# Substitutions in a nanobody against L-rhamnose mutarotase

The target is a bacterial L-rhamnose mutarotase.

Target sequence: MKRFGQVIKIKPEKLAYYRELHANPWKSVLDKIRECNIRNYSIFLLNDELLFAYFEYIGDNFEEDMQKMAADPETQRWWAETDPCQQPLELKEGEWWHTMEQIFYTK

Starting nanobody, numbered sequentially rather than by an antibody scheme: QLQLVESGGGLVQAGGSLRLSCTASGSTRAMGWFRQGPGKEREFVAYIMWGAGDTYYADSVKGRFTISRDNAKNTLYLQMNSLKSEDTAVYYCAATLGPQFPGALVWGKGTRVTVSS

Co-folded model of the target and the binder:
């Protein structure tokens, strides 16, 4: 099992739409997330400015599962709605969501 | 498996221009350019999001470099104008398959740009 903590900015004018999207997520997108071995996917909001995501990966080959998710037309349509709402924090590693270092874990 | 192939590097005099290309073998969500100069760490150059087409540039290249994408050809471009000796580096194309895929970045093999003074 691998754990991911990530952060990105939200565009202020898109926050309401972003909340609406995640209050009414598409079933097909949720099914693909589960199929790709992602569990406990949560998004948190700080000060109407920062989004924090947490998720766990329980699969055997992360790259393969992420390629399968990215090839899914429904997931692509979903990202076309969510991506314009977000702003990257920085792009040093080429990541849209910035991946944070895990410094503590307990069951 | 996604593959990225860069081209367009070469030798150019300071003040000159080059256009780099990167062709992807499949769908990508966002693509960008990074570079590594002699004895230096790899650094961000420019990035473009698929869809809305938002672009991002390192401060050192703003106003001189332009990133663009041809969706029909699945090709990313970097137009480099007003080149300086400091721009000498191996330029790498990079792509991400989705917004939350740390370690899922795909890198090209690079194309060398040498700017002579």
């Amino acid at each position: 099992m691998k754990r991911f903590g990530q952060v990105i900015k939200i565009k202020p004018e898109k926050l309401a739409y972003y909340r609406e999207l995640h209050a009414n997520p598409w079933k097909s997108v949720l099914d693909k997330i589960r199929e790709c071995n992602i569990r406990n996917y949560s998004i948190f909001l700080l000060n109407d400015e920062l989004l924090f995501a947490y998720f766990e990966y329980i699969g055997d080959n992360f790259e393969e599962d992420m390629q399968k998710m990215a090839a899914d037309p429904e997931t692509q349509r979903w990202w076309a709605e969510t991506d314009p709402c977000q702003q990257p924090l920085e792009l040093k590693e080429g990541e849209w969501w910035h991946t944070m270092e895990q410094i503590f874990y307990t069951k | 498996q996604l593959q990225l192939v860069e081209s367009g590097g070469g030798l150019v005099q300071a003040g000159g221009s080059l256009r780099l290309s990167c062709t992807a073998s499949g769908s990508t969500r966002a693509m960008g350019w990074f570079r590594q100069g002699p004895g230096k760490e790899r650094e961000f150059v420019a990035y473009i999001m698929w869809g809305a087409g938002d672009t991002y540039y390192a401060d050192s290249v703003k106003g001189r470099f332009t990133i663009s994408r041809d969706n029909a050809k699945n090709t990313l471009y970097l137009q480099m104008n007003s080149l300086k000796s400091e721009d000498t580096a191996v330029y790498y194309c990079a792509a991400t398959l989705g917004p939350q895929f740390p370690g899922a970045l795909v890198w090209g093999k690079g194309t060398r740009v040498t700017v002579s003074s």

All complexes here are computed models, so every binding outcome is a prediction rather than a measurement.

## R29M

The starting nanobody is the first baseline, the design a variant must beat. R29M replaces Arg29, which sits in the binder's first complementarity-determining loop (CDR1), lies against target Trp79 and forms a salt bridge with target Asp83.

The substitution is predicted to be harmless but no better, so the baseline stays. Methionine keeps the tryptophan contact and gives up the salt bridge, suggesting that a positive charge is dispensable here.

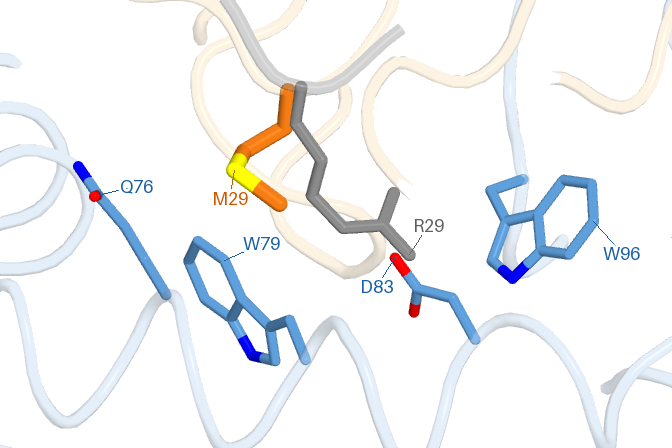
R29M beside target Trp79 and Asp83, with the old side chain gray, the new one orange and target residues blue. These views use one predicted model apiece and draw its polar contacts as dashes; the text follows the consensus of the predictions, so the two can differ.

## L105I

Leu105, near the end of the binder's CDR3, rests on Gly94 in a target loop. L105I moves the side chain's branch closer to the backbone.

Predicted binding is about unchanged, and leucine stays. Isoleucine finds no consistent partner, while binder Tyr47 gains contact with target Trp96. Either the leucine contact is worth little or this gain offsets its loss.

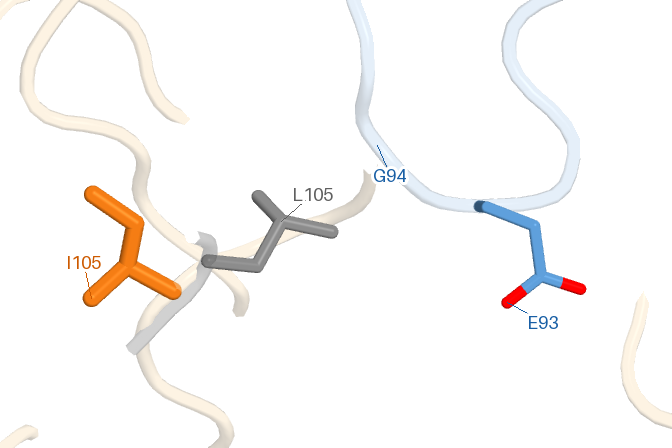
L105I near target Glu93 and Gly94.

## R29H

R29H exchanges the binder's arginine, with its contacts to target Trp79 and Asp83, for a compact aromatic ring.

This is predicted to improve binding greatly, and the variant becomes the baseline. His29 packs against both Trp79 and Trp96 of the target and hydrogen-bonds to Asp83. Nearby, binder Ser27 reaches target Ala70, and binder Thr28 gains a backbone hydrogen bond with target Gln76. Histidine probably suits this patch because it offers a flat face to the tryptophans and a polar edge to the aspartate.

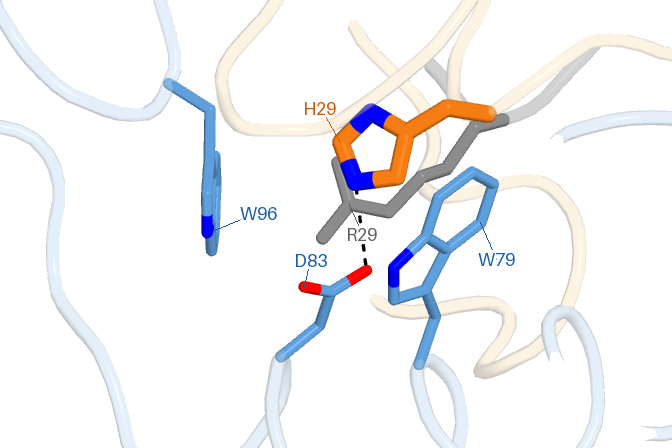
R29H with target Trp79, Asp83 and Trp96.

## Q100L and F101R

Q100L and F101R alter neighbors in CDR3. Binder Gln100 hydrogen-bonds to target Gln6 and Tyr41 and also touches Phe55 and Trp97. Binder Phe101 lies on a target helix, against Phe62, Glu63 and Met66.

The pair is predicted to be very harmful and is dropped. Leu100 finds hydrophobic partners but loses the hydrogen bonds, and Arg101 only grazes target Phe62. Binder Pro99 also loses its backbone bond with target Trp97. Lost anchoring of the loop may be responsible, though the substitutions cannot be judged separately.

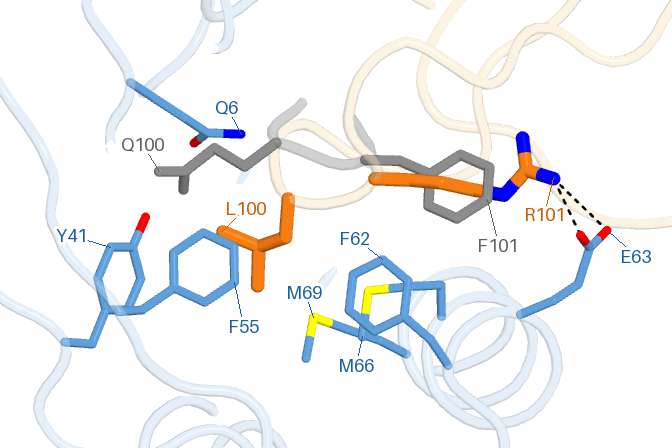
Q100L and F101R among target Gln6, Tyr41, Phe55, Phe62 and Met66.

## P99L

P99L replaces a CDR3 proline that sits against target Trp79 and Trp96 and shares a backbone hydrogen bond with target Trp97.

The variant is predicted to impair binding, so proline remains. Leu99 makes none of those contacts, and binder Gln100 loses part of its hold on target Gln6. Proline restricts backbone rotation, and it likely shapes the loop in a way leucine cannot.

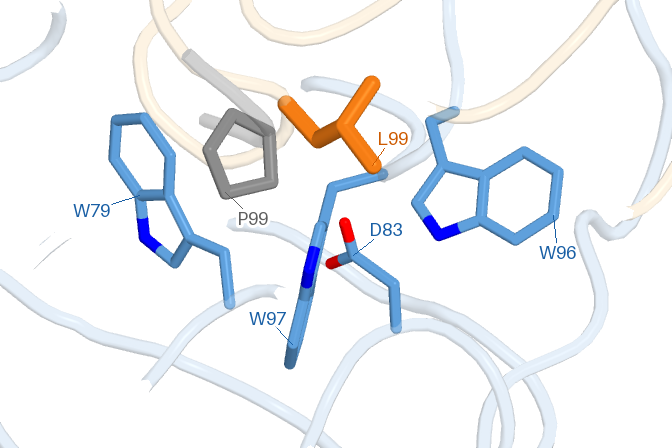
P99L with target Trp79, Trp96 and Trp97.

## H29Y and Q100F

H29Y enlarges the binder's ring beside target Trp79, Asp83 and Trp96. Q100F replaces the glutamine that hydrogen-bonds to target Gln6 and Tyr41.

Together they are predicted to be harmful, and the baseline holds. Tyr29 keeps histidine's partners, but binder Thr28 loses its bond with target Gln76. Phe100 retains the backbone bond to target Gln6 and packs against Tyr41, Phe55 and Met69, without glutamine's side-chain hydrogen bonds. This variant alone cannot show which substitution carries the cost.

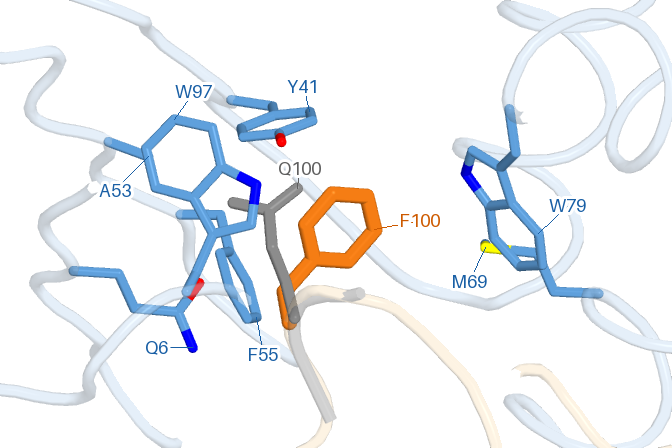
Q100F among target Gln6, Tyr41, Phe55 and Met69.

## H29N and L105W

H29N removes the binder's ring from target Trp79, Asp83 and Trp96, while L105W puts a bulky indole where leucine meets target Gly94.

The combination is predicted to impair binding severely and is set aside. The model cannot place this nanobody reliably, so there are no new contacts to interpret. Lost aromatic packing and crowding by tryptophan are both possible causes.

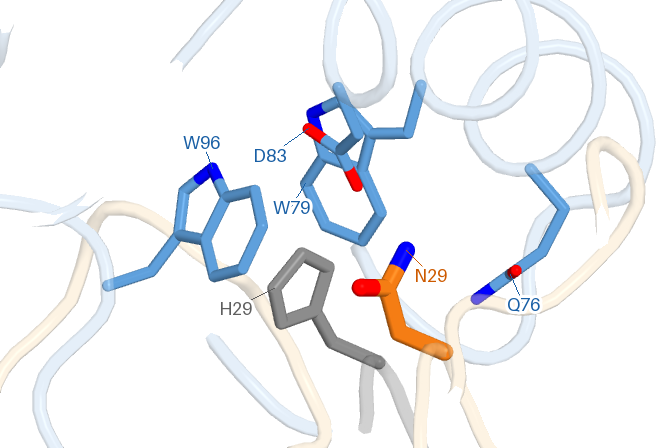
H29N with target Gln76, Trp79, Asp83 and Trp96.

## L105K

L105K swaps the binder leucine on target Gly94 for a long, positively charged side chain.

Lysine is predicted to be harmful and is not kept. It hydrogen-bonds to the backbone of target Glu93, and some packing is gained elsewhere, but binder Thr28 and Pro102 lose their contacts with target Gln76 and Phe62, respectively. The new bond may come at the price of a shifted fit.

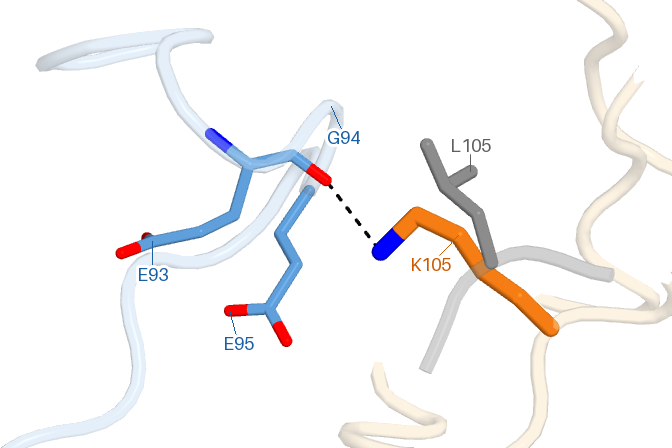
L105K beside target Glu93, Gly94 and Glu95.

## G98S and Q100F

G98S adds a small side chain to CDR3 where glycine only brushes target Trp79. Q100F again replaces the glutamine bonded to target Gln6 and Tyr41.

This pair is predicted to be helpful, and both enter the baseline. Ser98 packs against target Met66 and Trp79. Phe100 keeps the backbone bond to target Gln6 and settles among Tyr41, Phe55, Met66 and Met69, a largely hydrophobic pocket that plausibly suits its ring. Neither earns the credit alone, but the contrast with H29Y plus Q100F shows how much the accompanying substitution matters.

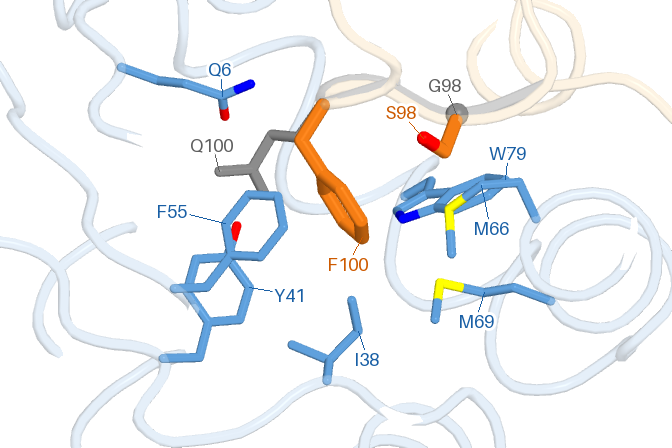
G98S and Q100F with target Tyr41, Phe55, Met66, Met69 and Trp79.

## Y56R

Binder Tyr56, at the edge of CDR2, leans on target Leu91 and Trp96. Y56R trades its ring for a flexible, charged chain.

The change is predicted to impair binding, and tyrosine stays. Arg56 hardly reaches target Pro88 and Glu90, and binder Tyr47 loses contact with target Leu91. A nearby acidic residue apparently cannot make up for lost hydrophobic packing.

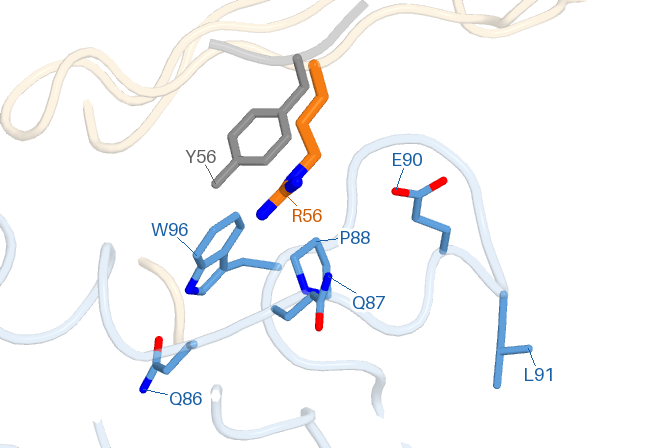
Y56R near target Pro88, Glu90, Leu91 and Trp96.

## M49A

M49A trims the methionine at the base of CDR2, which touches target Asp83 and Trp96.

Shortening it is predicted to be harmful, leaving the baseline as it is. Ala49 still meets the tryptophan but no longer the aspartate. Methionine's reach seems to matter more than the gains elsewhere, which include a salt bridge between binder Asp54 and target Lys11.

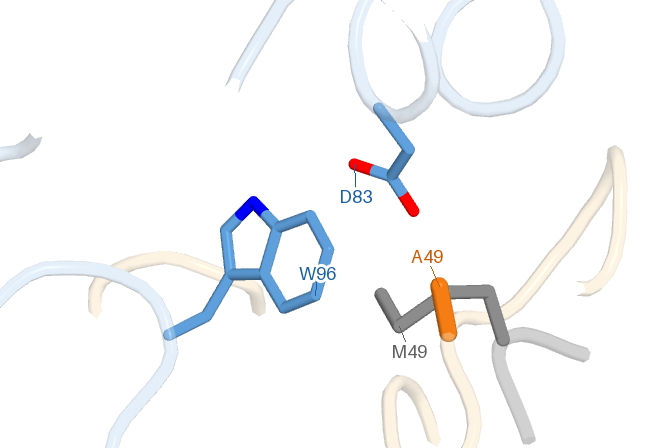
M49A beside target Asp83 and Trp96.

## G51A and F101S

G51A adds a methyl group in CDR2, where glycine skims target Gln76 and Ala80. F101S removes the CDR3 ring that now rests on target Phe62 and Met66.

The variant is predicted to improve binding and becomes the baseline. Ala51 packs against target Ala80, while Ser101 makes only glancing contact. The methyl may fill a small gap, and a ring at 101 may be unnecessary beside binder Phe100, but the two effects are not separated.

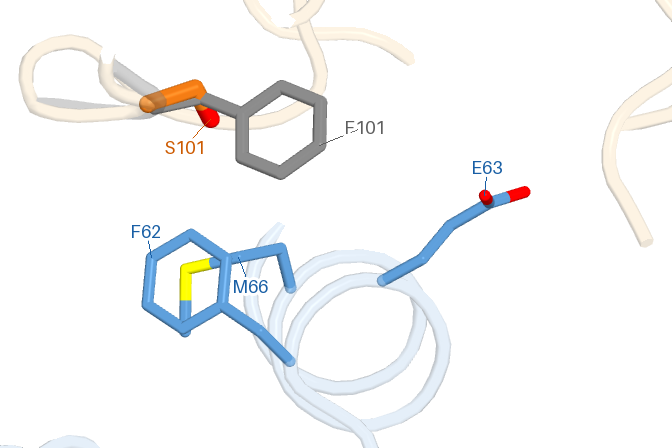
F101S with target Phe62, Glu63 and Met66.

## L97R

Leu97 in CDR3 lies along the target helix bearing Glu63, Met66 and Gln67. L97R lengthens the side chain and adds a charge.

The substitution is predicted to be harmless, without enough benefit to be adopted. Arg97 preserves the packing, forms a salt bridge with target Glu63 and hydrogen-bonds to Gln67. However, binder Phe44, Tyr47 and Tyr56 lose contacts on the target's Leu91–Lys92 stretch, which may cancel those gains.

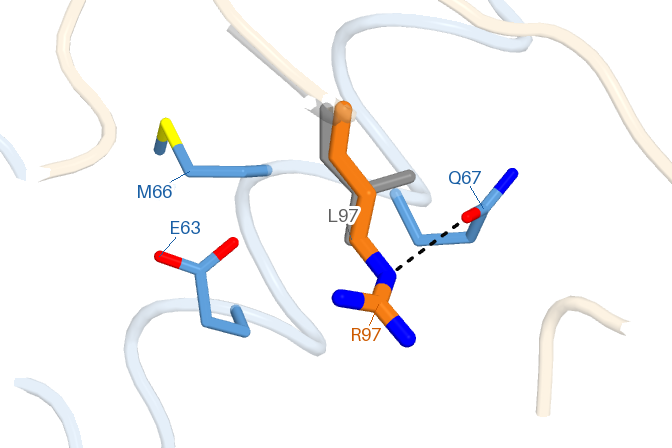
L97R against target Glu63, Met66 and Gln67.

## T28L

T28L changes the CDR1 threonine whose backbone hydrogen-bonds to target Gln76.

The predicted effect is neutral, so threonine is retained. Leu28 makes the same bond, and binder Ser27 picks up target Ala71. An interaction made through the backbone probably leaves some freedom in the choice of side chain.

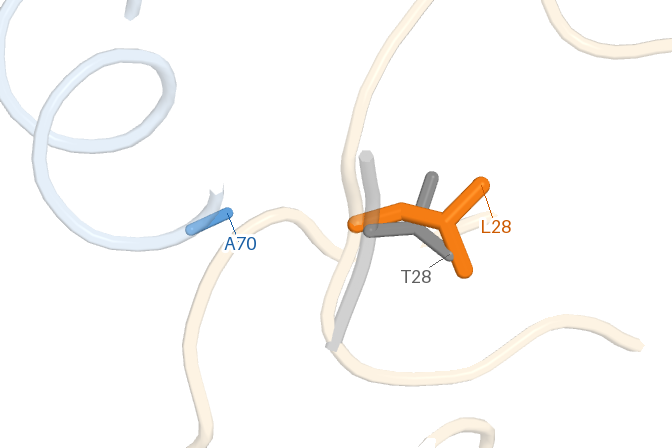
T28L near target Ala70.

## S27E and G103E

S27E and G103E add negative charges to CDR1 and CDR3. Binder Ser27 touches target Ala70, and binder Gly103 is only just in reach of target Glu95.

The two are predicted to impair binding and are discarded. Glu27 packs against target Ala70 and Ala71, Glu103 has no stable partner, and binder contacts with target Leu91 and Lys92 are lost. Repulsion from the target's acidic loop or loss of glycine's flexibility could contribute, although neither substitution is tested alone.

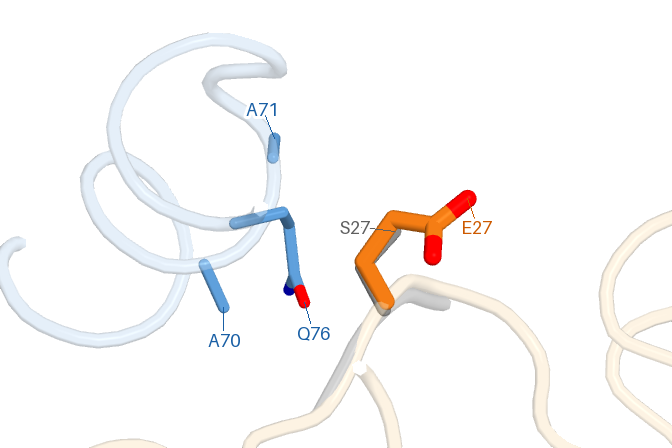
S27E with target Ala70, Ala71 and Gln76.

## L105D

L105D replaces the binder leucine on target Gly94 with a short, negatively charged side chain.

Aspartate is predicted to be helpful and joins the baseline. It scarcely touches target Phe62 and Glu63. Elsewhere, binder Leu2 gains a backbone hydrogen bond with target Gln67, and binder His29 and Phe34 gain packing on target Asp83 and Gly94, respectively. Binder Pro99 loses target Trp96 and Trp97. Aspartate's own contacts do not explain the improvement, which may reflect a resettling of the interface.

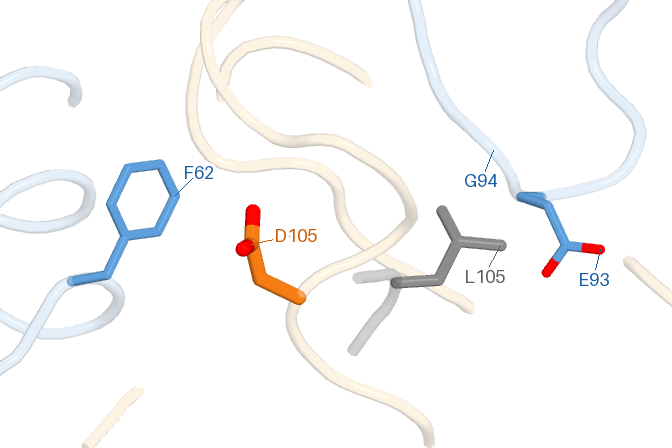
L105D near target Phe62, Glu93 and Gly94.

## L97T

L97T puts a shorter, more polar residue where binder Leu97 spans target Glu63, Met66 and Gln67.

Threonine is predicted to be harmful, so leucine stays. Thr97 no longer reaches the glutamate, and binder Phe100 and Pro102 lose target Ile33 and Phe62, respectively. Since arginine is tolerated in an earlier baseline, length may matter more here than strict hydrophobicity.

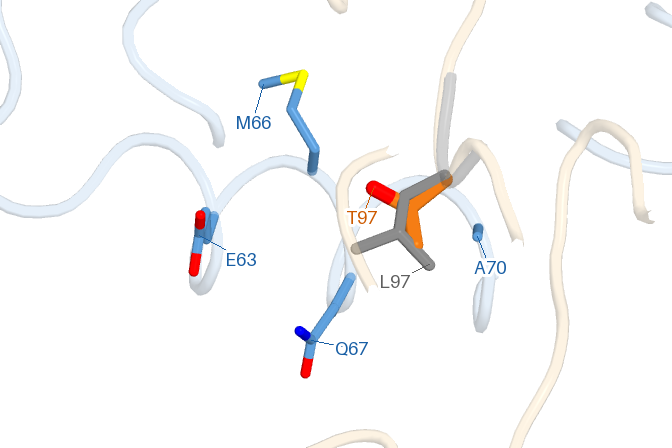
L97T beside target Glu63, Met66 and Gln67.

## H29G and L97M

H29G removes the binder side chain that engages target Trp79, Asp83 and Trp96. L97M places an unbranched chain where leucine meets target Glu63, Met66 and Gln67.

This variant is predicted to impair binding and is not carried forward. Gly29 makes only faint contact, and Met97 misses target Glu63, although binder Pro99 regains its backbone bond with target Trp97. Losing histidine is a plausible cause, but methionine may share the cost.

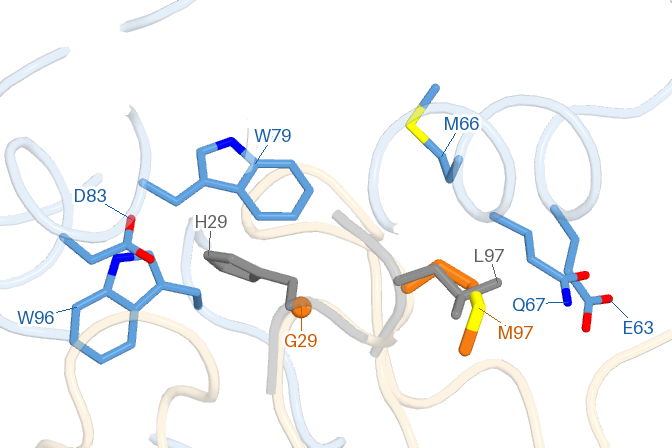
H29G and L97M with target Glu63, Met66, Gln67, Trp79, Asp83 and Trp96.

## R29H, G51A, G98S, Q100F, F101S and L105D together

The best design in the series carries these six substitutions. It is predicted to bind far better than the start, with a confidently modeled interface.

Final sequence: QLQLVESGGGLVQAGGSLRLSCTASGSTHAMGWFRQGPGKEREFVAYIMWAAGDTYYADSVKGRFTISRDNAKNTLYLQMNSLKSEDTAVYYCAATLSPFSPGADVWGKGTRVTVSS

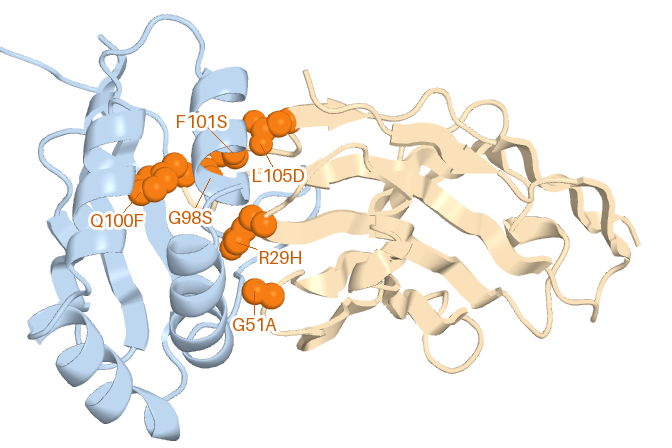
The final complex, with the target pale blue, the binder pale orange and side chains that differ from the start as orange spheres.

## What this target wants from a binder

The predictions favor close packing around target Trp79, Asp83 and Trp96. Histidine, compact, aromatic and able to hydrogen-bond, fares best at binder position 29. It is supported by methionine's reach at 49, proline at 99 and an aromatic residue at 56 that also covers target Leu91.

At the target pocket lined by Tyr41, Phe55, Met66 and Met69, the favored binder has phenylalanine at 100 paired with serine at 98. Position 97 appears to need enough reach to span target Glu63 to Gln67. Small residues at 51 and 101 are favored as a pair, and aspartate is preferred at 105 despite making little direct contact.

The predictions argue against shortening binder positions 49 or 97, and against leucine at 99, arginine at 56 or lysine at 105. They also disfavor Q100L with F101R, glutamates at both 27 and 103, and every tested pair that replaces His29. Across these variants, an added salt bridge or hydrogen bond offers little predicted benefit when existing packing is given up for it.